Side-chain choices in a minibinder for dimethyladenosine transferase

A protein surface that mixes oily side chains with exposed backbone poses a chemical problem: a partner must cover the nonpolar groups without stranding polar ones away from water. This site on dimethyladenosine transferase from Actinomycetota presented such a mixture, with methionines, leucines and aromatic rings lying among glycines and arginines.

The target sequence was: MSLLSVSVEKVVHATPEAIFDLLADPRRHSELDGSGTVQGVVDGPERLSEGAVFGMDMKMGGRYQMINTVVEFEENRRIAWQPRPTIGLLKPFVGGRIWRYELEPVVGGTRVRETWDISKERIPPMVWGARFMTRSNMEKSLERLEQVVR

The starting binder, 68 residues long, was: MKSFQELLKELASASDDDTSKLVAAMLEERYEQFKKAFGNSEHKEQIEDFKAWQKGVLELMIAKLKSQ

Predicted structure:
């Protein structure tokens, strides 16, 4: 495990195609979100592609928006996005972390690896303290992914 | 040495606009969620680490706002 990333994985009993279609549909992200903060898509394409931009309504104490850019996209294999804050006070401190999903076909399903990579954050220590809660939420997200895709 | 709650109040009042209040509310909610998720005793080290980290985040943001 890298100092600047957290990964969890689960074998999901579905095809890589079914899982990837869920991940590439930003309207489905609130169903998969283990943190409870993702409320729904504000704006963006029906299906994500390389370089796509999508806005996401968030709730944490109050409501705010994050803007996401797809930075990795390999059909049925890999998708990643990079959120940026819309809150001005946060912009100089945070932004650049990557949420990544990697799919590998295995016997009986697909090994799904979810990674929170903070190596490209503006100031990695500003987000690093959340690593334990983030890991817990990521595990919940993979459990939800199994439930939703079935 | 200032408490987490004193730092939250200081952040919320560090600017005239609602952004600092929104961020203070966000950080308070994140701490409450962390306590709910990791409140049992086998997570004591993570709880203390999280509290220290949150205070550091608050101090940096307050310093930024005061330098403007």

All structures were computed, and the effect of each mutation was inferred from those predictions rather than measured. In the starting model, binder helix 2 ran from target I87, L89 and L90, past the loop at M60 to G62, to F132 and M133. Binder helix 3 lay against target P125 to F132 and reached L89 and F93. Each mutant was made from the running best, initially this starting design, and compared with it.

Binder Q46, in helix 3, rested against target F132. The predicted effect of Q46F on binding was neutral, and the mutation was not kept. The new ring touched target W128 as well as F132. Elsewhere, helix 3 gained contacts while helix 2 lost some with target M60 and L89, so the gains and losses may have cancelled.

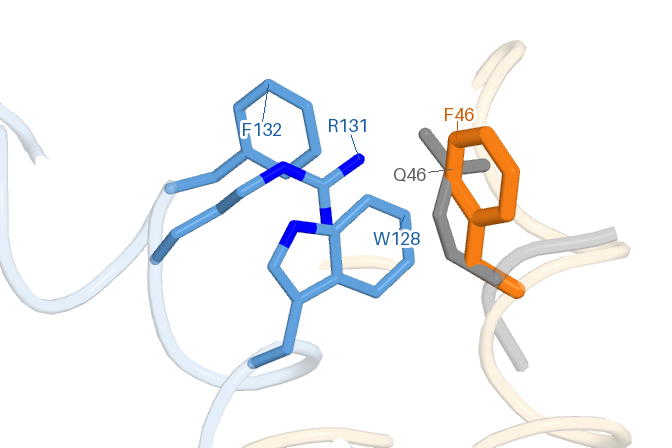
Q46F near target W128, R131 and F132, with the old binder laid onto the new pose, the old side chain gray, the new one orange and target residues blue. Throughout, dashed lines are the polar contacts of just the one model drawn; the text counts only contacts that most of the models share.

The mutation M61L changed a helix 3 methionine that touched target F93 and M126. According to the model, it probably improved binding, and this mutant became the running best. The leucine kept F93 but exchanged M126 for target L89 and L90. Binder A25 also met target G61, and binder W53 gained a hydrogen bond to the M126 backbone, although binder R30 left target M133. The shorter, branched side chain may have fitted better among the loop leucines.

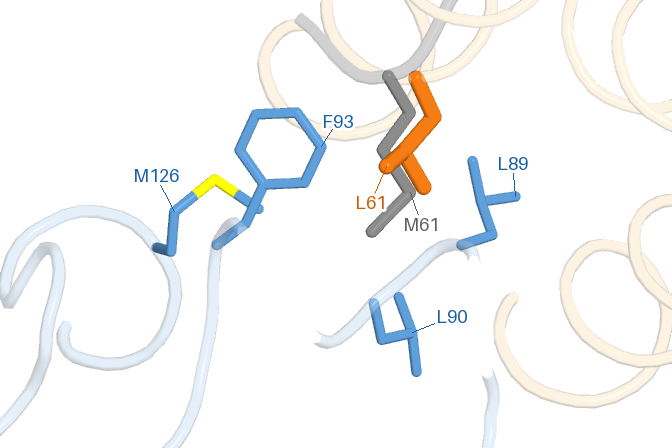
M61L beside target L89, L90, F93 and M126.

Next came D49I, at a binder aspartate that formed a salt bridge with target R131. This mutant was predicted to bind more weakly than the running best. Isoleucine found no steady contact with the target, which suggested that a useful charge pair had been given up with no nonpolar packing in return.

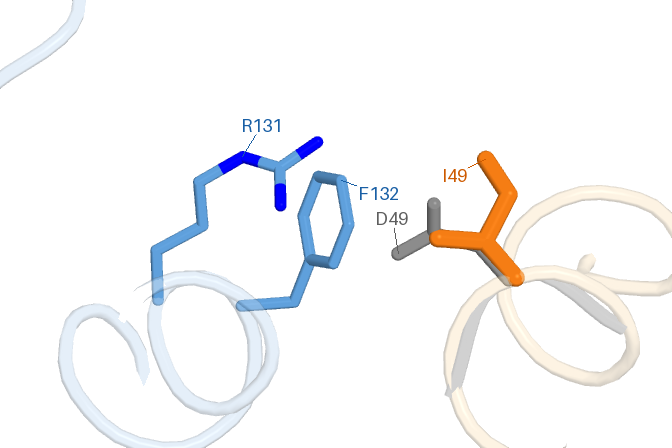
D49I with target R131 and F132.

Binder L22, in helix 2, lay against target G62 and I87. The computed effect of L22F on binding was detrimental. Phenylalanine kept those neighbors and added target R63 and Y64, but binder A25 lost target G61 and binder M26 lost target L90. The larger ring may have won its contacts by disturbing the packing around it.

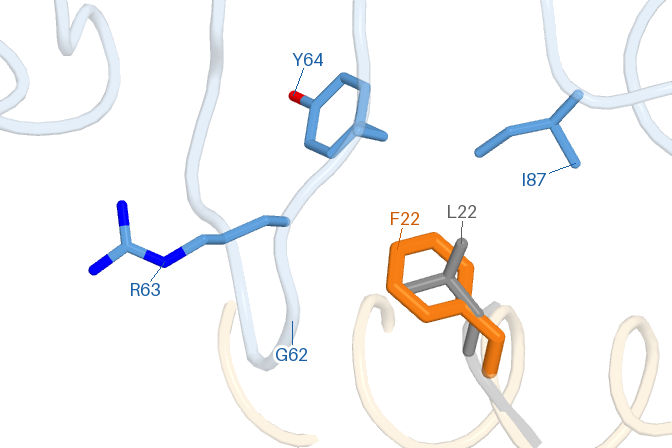
L22F among target G62, R63, Y64 and I87.

The mutation L22S put a small polar residue in place of the same leucine, next to target G62 and I87. It probably impaired binding severely, judging by the prediction, and the binder could no longer be placed reliably on the target. Serine presumably lacked the nonpolar bulk to cover this patch.

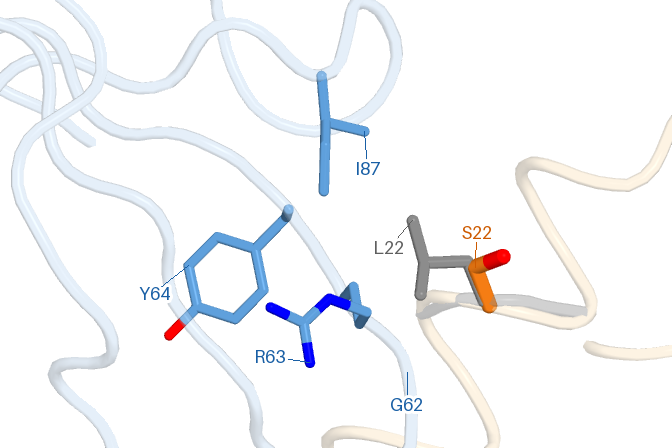
L22S with target G62, R63, Y64 and I87.

Binder T19, in helix 2, only grazed target I87 and L89. When T19I was evaluated, the mutant was expected to bind far more weakly than the running best. No dependable arrangement of the complex emerged, and the faint original contacts did not explain so large a loss. Since both side chains branch at the same carbon, either the missing polar group or the added bulk may have been responsible.

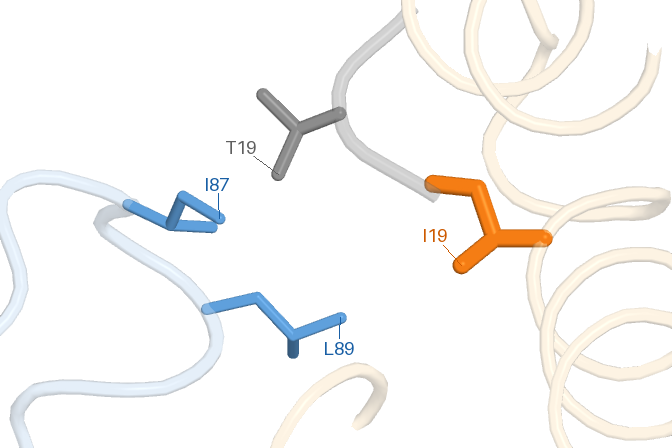
T19I near target I87 and L89, with the mutant laid onto the earlier design's pose.

Farther along helix 2, binder Q33 touched target M60. The modelled effect of Q33L on binding was neutral, so glutamine stayed. Leucine met the same methionine, and binder E29 gained a hydrogen bond to the backbone of target G61. Apparently the carbon atoms of glutamine already supplied what packing was useful here.

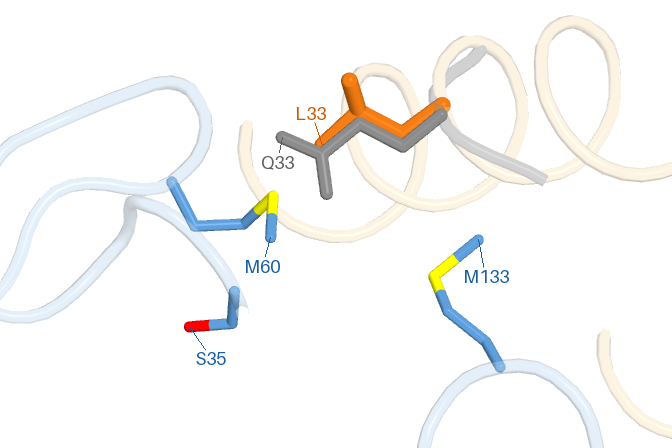
Q33L beside target S35, M60 and M133.

Binder W53, in helix 3, lay across target M126, V127, G129 and A130 and hydrogen-bonded to the backbone of P125 and M126. The prediction was that W53K probably impaired binding greatly, and it gave no trustworthy placement for the binder. Tryptophan combines a broad, rigid face with a hydrogen-bond donor. Lysine can also donate hydrogen bonds, but its flexible, charged chain was likely a poor cover for this helical surface.

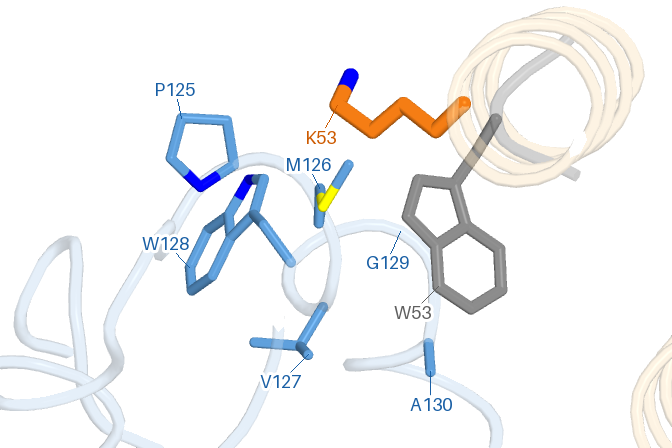
W53K against target residues P125 through A130.

The mutation L60M altered a binder leucine in contact with target F93 and M126. This mutant was computed to bind about as strongly as the running best and was set aside. Methionine reached the same partners, suggesting that the position tolerated some variation in nonpolar shape.

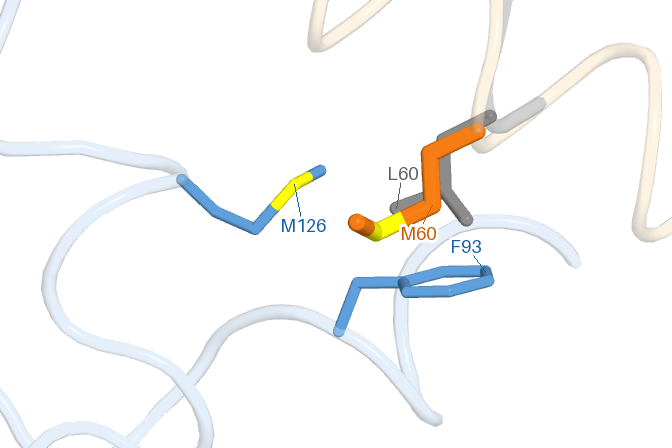
L60M with target F93 and M126.

Binder M26, in helix 2, nestled against target M60, Y64 and L90. The predicted effect of M26L on binding was strongly detrimental, and the model failed to settle on a reliable complex. Although the two residues are similar in size and both nonpolar, the longer, unbranched methionine may have been needed to reach among these separate parts of the target chain.

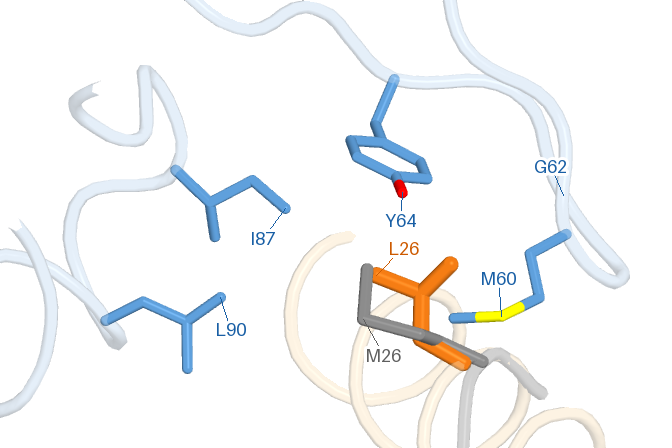
M26L among target M60, G62, Y64, I87 and L90.

The ring of binder F38 leaned on target F132 and M133. In the model, F38Y probably made no difference to binding, and it was not carried forward. Tyrosine preserved that packing and added a hydrogen bond to the F132 backbone, while binder M26 lost target L90. The new bond may only have repaid the cost of taking its partners out of water.

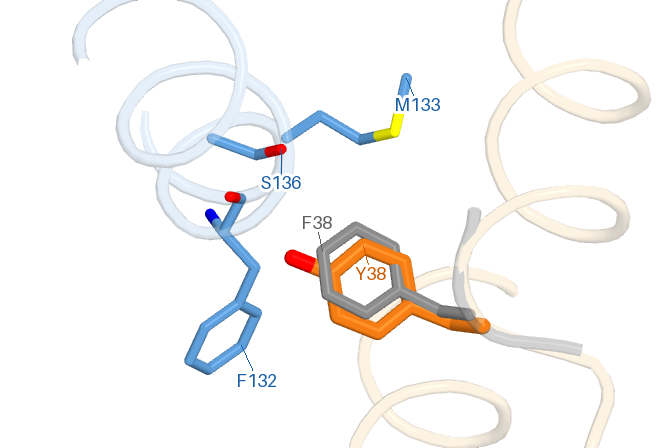
F38Y near target F132, M133 and S136.

Binder K64, in helix 3, touched target F93. The K64Y mutant was predicted to bind more strongly than the running best and replaced it, giving M61L+K64Y. Tyrosine contacted target L89 as well as F93, although binder L61 lost target L90. An aromatic ring likely covered these nonpolar loop residues better than a slender, charged lysine had.

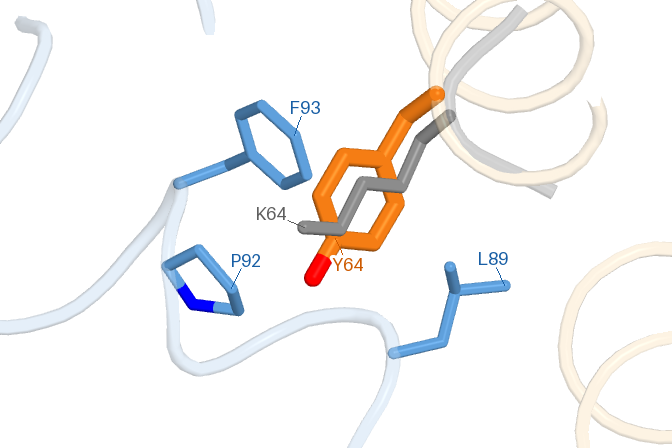
K64Y beside target L89, P92 and F93.

In this new background, binder F38 touched target F132, M133 and S136. The computed effect of F38G on binding was detrimental. Glycine made no lasting contact with the target, so lost packing was the likely cause, perhaps compounded by glycine's tendency to loosen a helix.

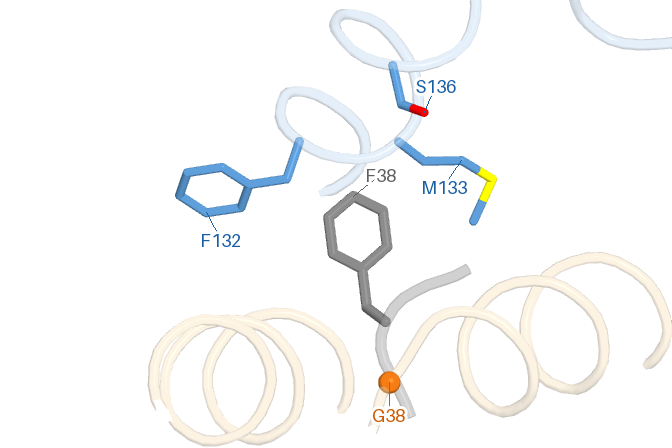
F38G with target F132, M133 and S136.

The mutation F38Y was then made in the M61L+K64Y design, changing the same ring beside target F132, M133 and S136. Again it probably made no difference to predicted binding, and phenylalanine remained. Tyrosine packed against F132 and M133 and bonded to the F132 backbone, but no longer touched S136. Together with the glycine mutant, this suggested that the ring mattered and the hydroxyl added little.

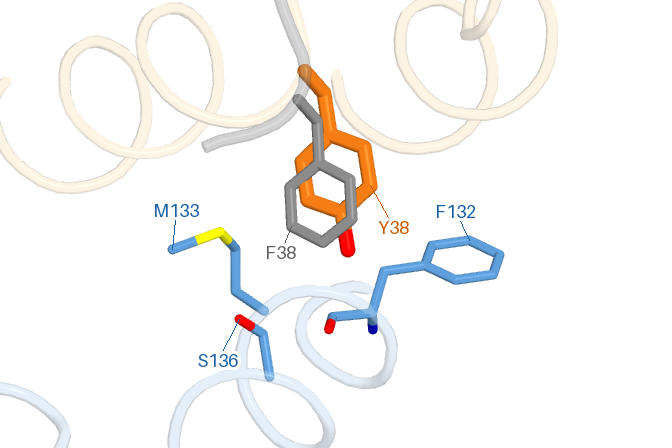
F38Y in the M61L+K64Y design, near target F132, M133 and S136.

Binder E29, in helix 2, lay against target M60 and G61, and E29D shortened it by one carbon. This mutant was expected to bind about as strongly as the running best, which stayed unchanged. Aspartate held the same partners while neighboring contacts were reshuffled, so the exact length of the acidic side chain seemed unimportant.

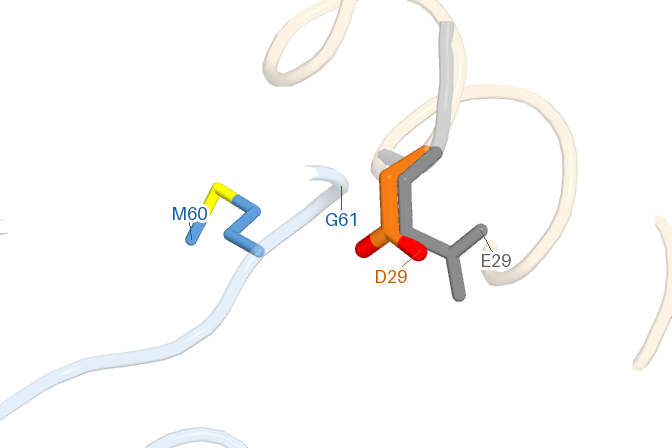
E29D beside target M60 and G61.

The mutation L60I moved the branch point of the binder leucine that touched target F93 and M126. Its modelled effect on binding was neutral, and leucine was retained. Isoleucine kept both partners, although binder W53 lost its hydrogen bond to the M126 backbone. As with methionine, a nonpolar residue of similar size appeared sufficient.

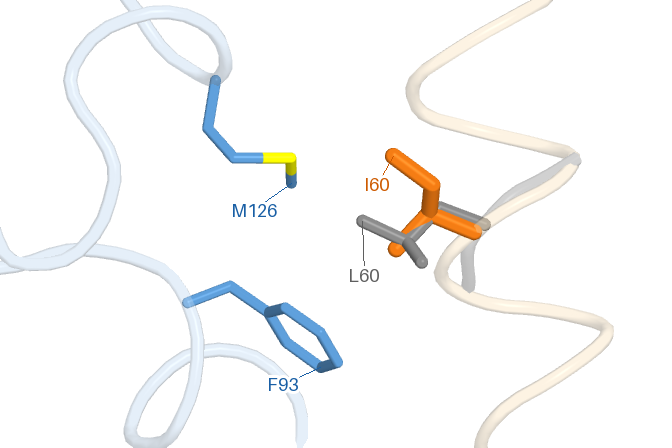
L60I with target F93 and M126.

Binder L22, still resting on target G62 and I87, was next changed to histidine. By the prediction, L22H probably impaired binding by a wide margin. Histidine touched target G62 and Y64 but lost I87. Binder E29 gained a hydrogen bond to the target backbone at G61, while binder W53 lost its bond at M126. Taken together, the substitutions at position 22 implied a need for both nonpolar character and moderate size.

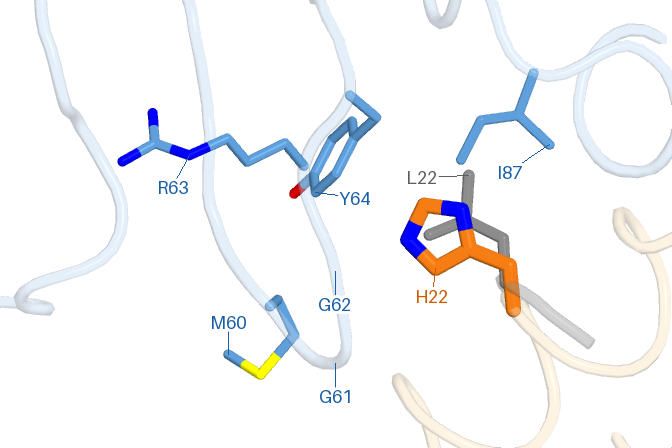
L22H among target M60 through Y64 and I87.

The mutation E29L placed a nonpolar side chain where the binder's glutamate met target M60 and G61. This mutant was computed to bind far more weakly than the running best. Leucine kept M60 but lost G61, and the binder also lost packing with target L90 and F132, through M26 and Q46, and the hydrogen bond from W53 to target M126. Because aspartate had been tolerated, an acidic or at least polar group may have suited the backbone of this glycine-rich loop.

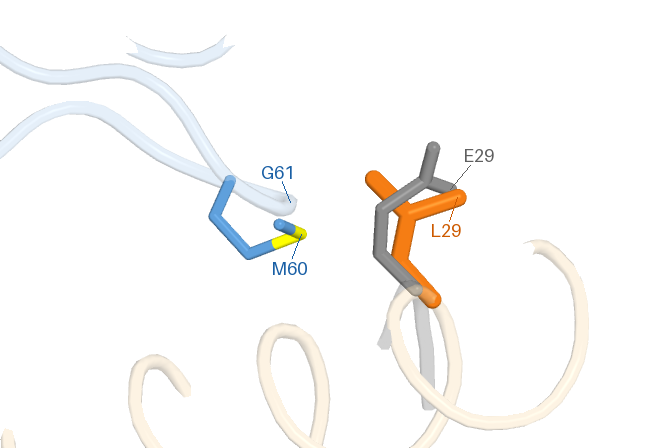
E29L beside target M60 and G61.

Binder T19 touched target L89 in the running best. The predicted effect of T19D on binding was favorable, and the mutation was kept. Aspartate lay against target I87 and L89 and formed hydrogen bonds to the backbone of G88 and L89. Its carboxylate likely accepted these bonds from the loop's amide groups. A need for a polar partner there would also fit the outcome with isoleucine.

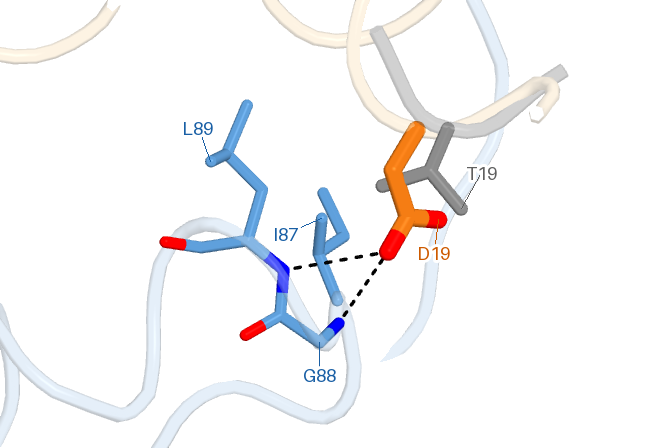
T19D near target I87, G88 and L89.

The best design overall was T19D+M61L+K64Y. Its interface was modelled with confidence, and it was predicted to bind far more strongly than the starting design. All three new side chains touched target L89.

Its sequence was: MKSFQELLKELASASDDDDSKLVAAMLEERYEQFKKAFGNSEHKEQIEDFKAWQKGVLELLIAYLKSQ

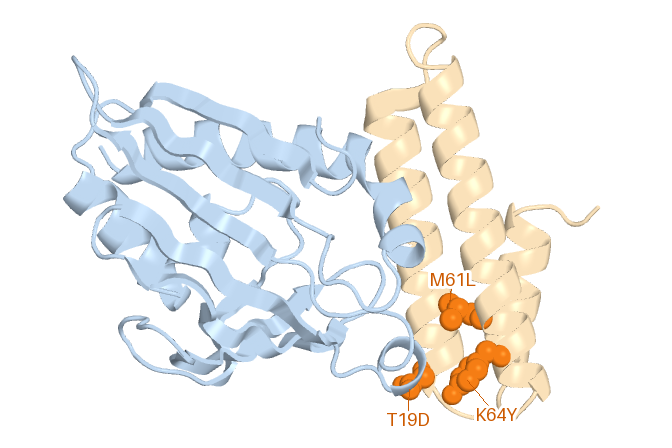
The whole final complex, with the target pale blue, the binder pale orange and the side chains of T19D+M61L+K64Y as orange spheres.

The predictions favored a binder that met the target loop from I87 to F93 with two kinds of chemistry: aspartate at binder position 19 for its backbone, and leucine at 61 and tyrosine at 64 for its nonpolar side chains. On binder helix 2, they favored leucine at 22, methionine at 26, an acidic residue at 29 and an aromatic ring at 38. On helix 3, they favored tryptophan at 53 against target P125 to A130, and aspartate at 49 opposite target R131. Binder positions 33, 46 and 60 accepted the nonpolar replacements tried, without predicted gain.

The changes to avoid, by the same predictions, were nonpolar replacements at binder positions 19, 29 and 49, a polar or bulky residue at 22, branching to leucine at 26, and loss of the ring at 38 or 53. Added contacts alone were a poor guide, and the favored side chains were those that appeared to match both the shape and the polarity of the surface facing them.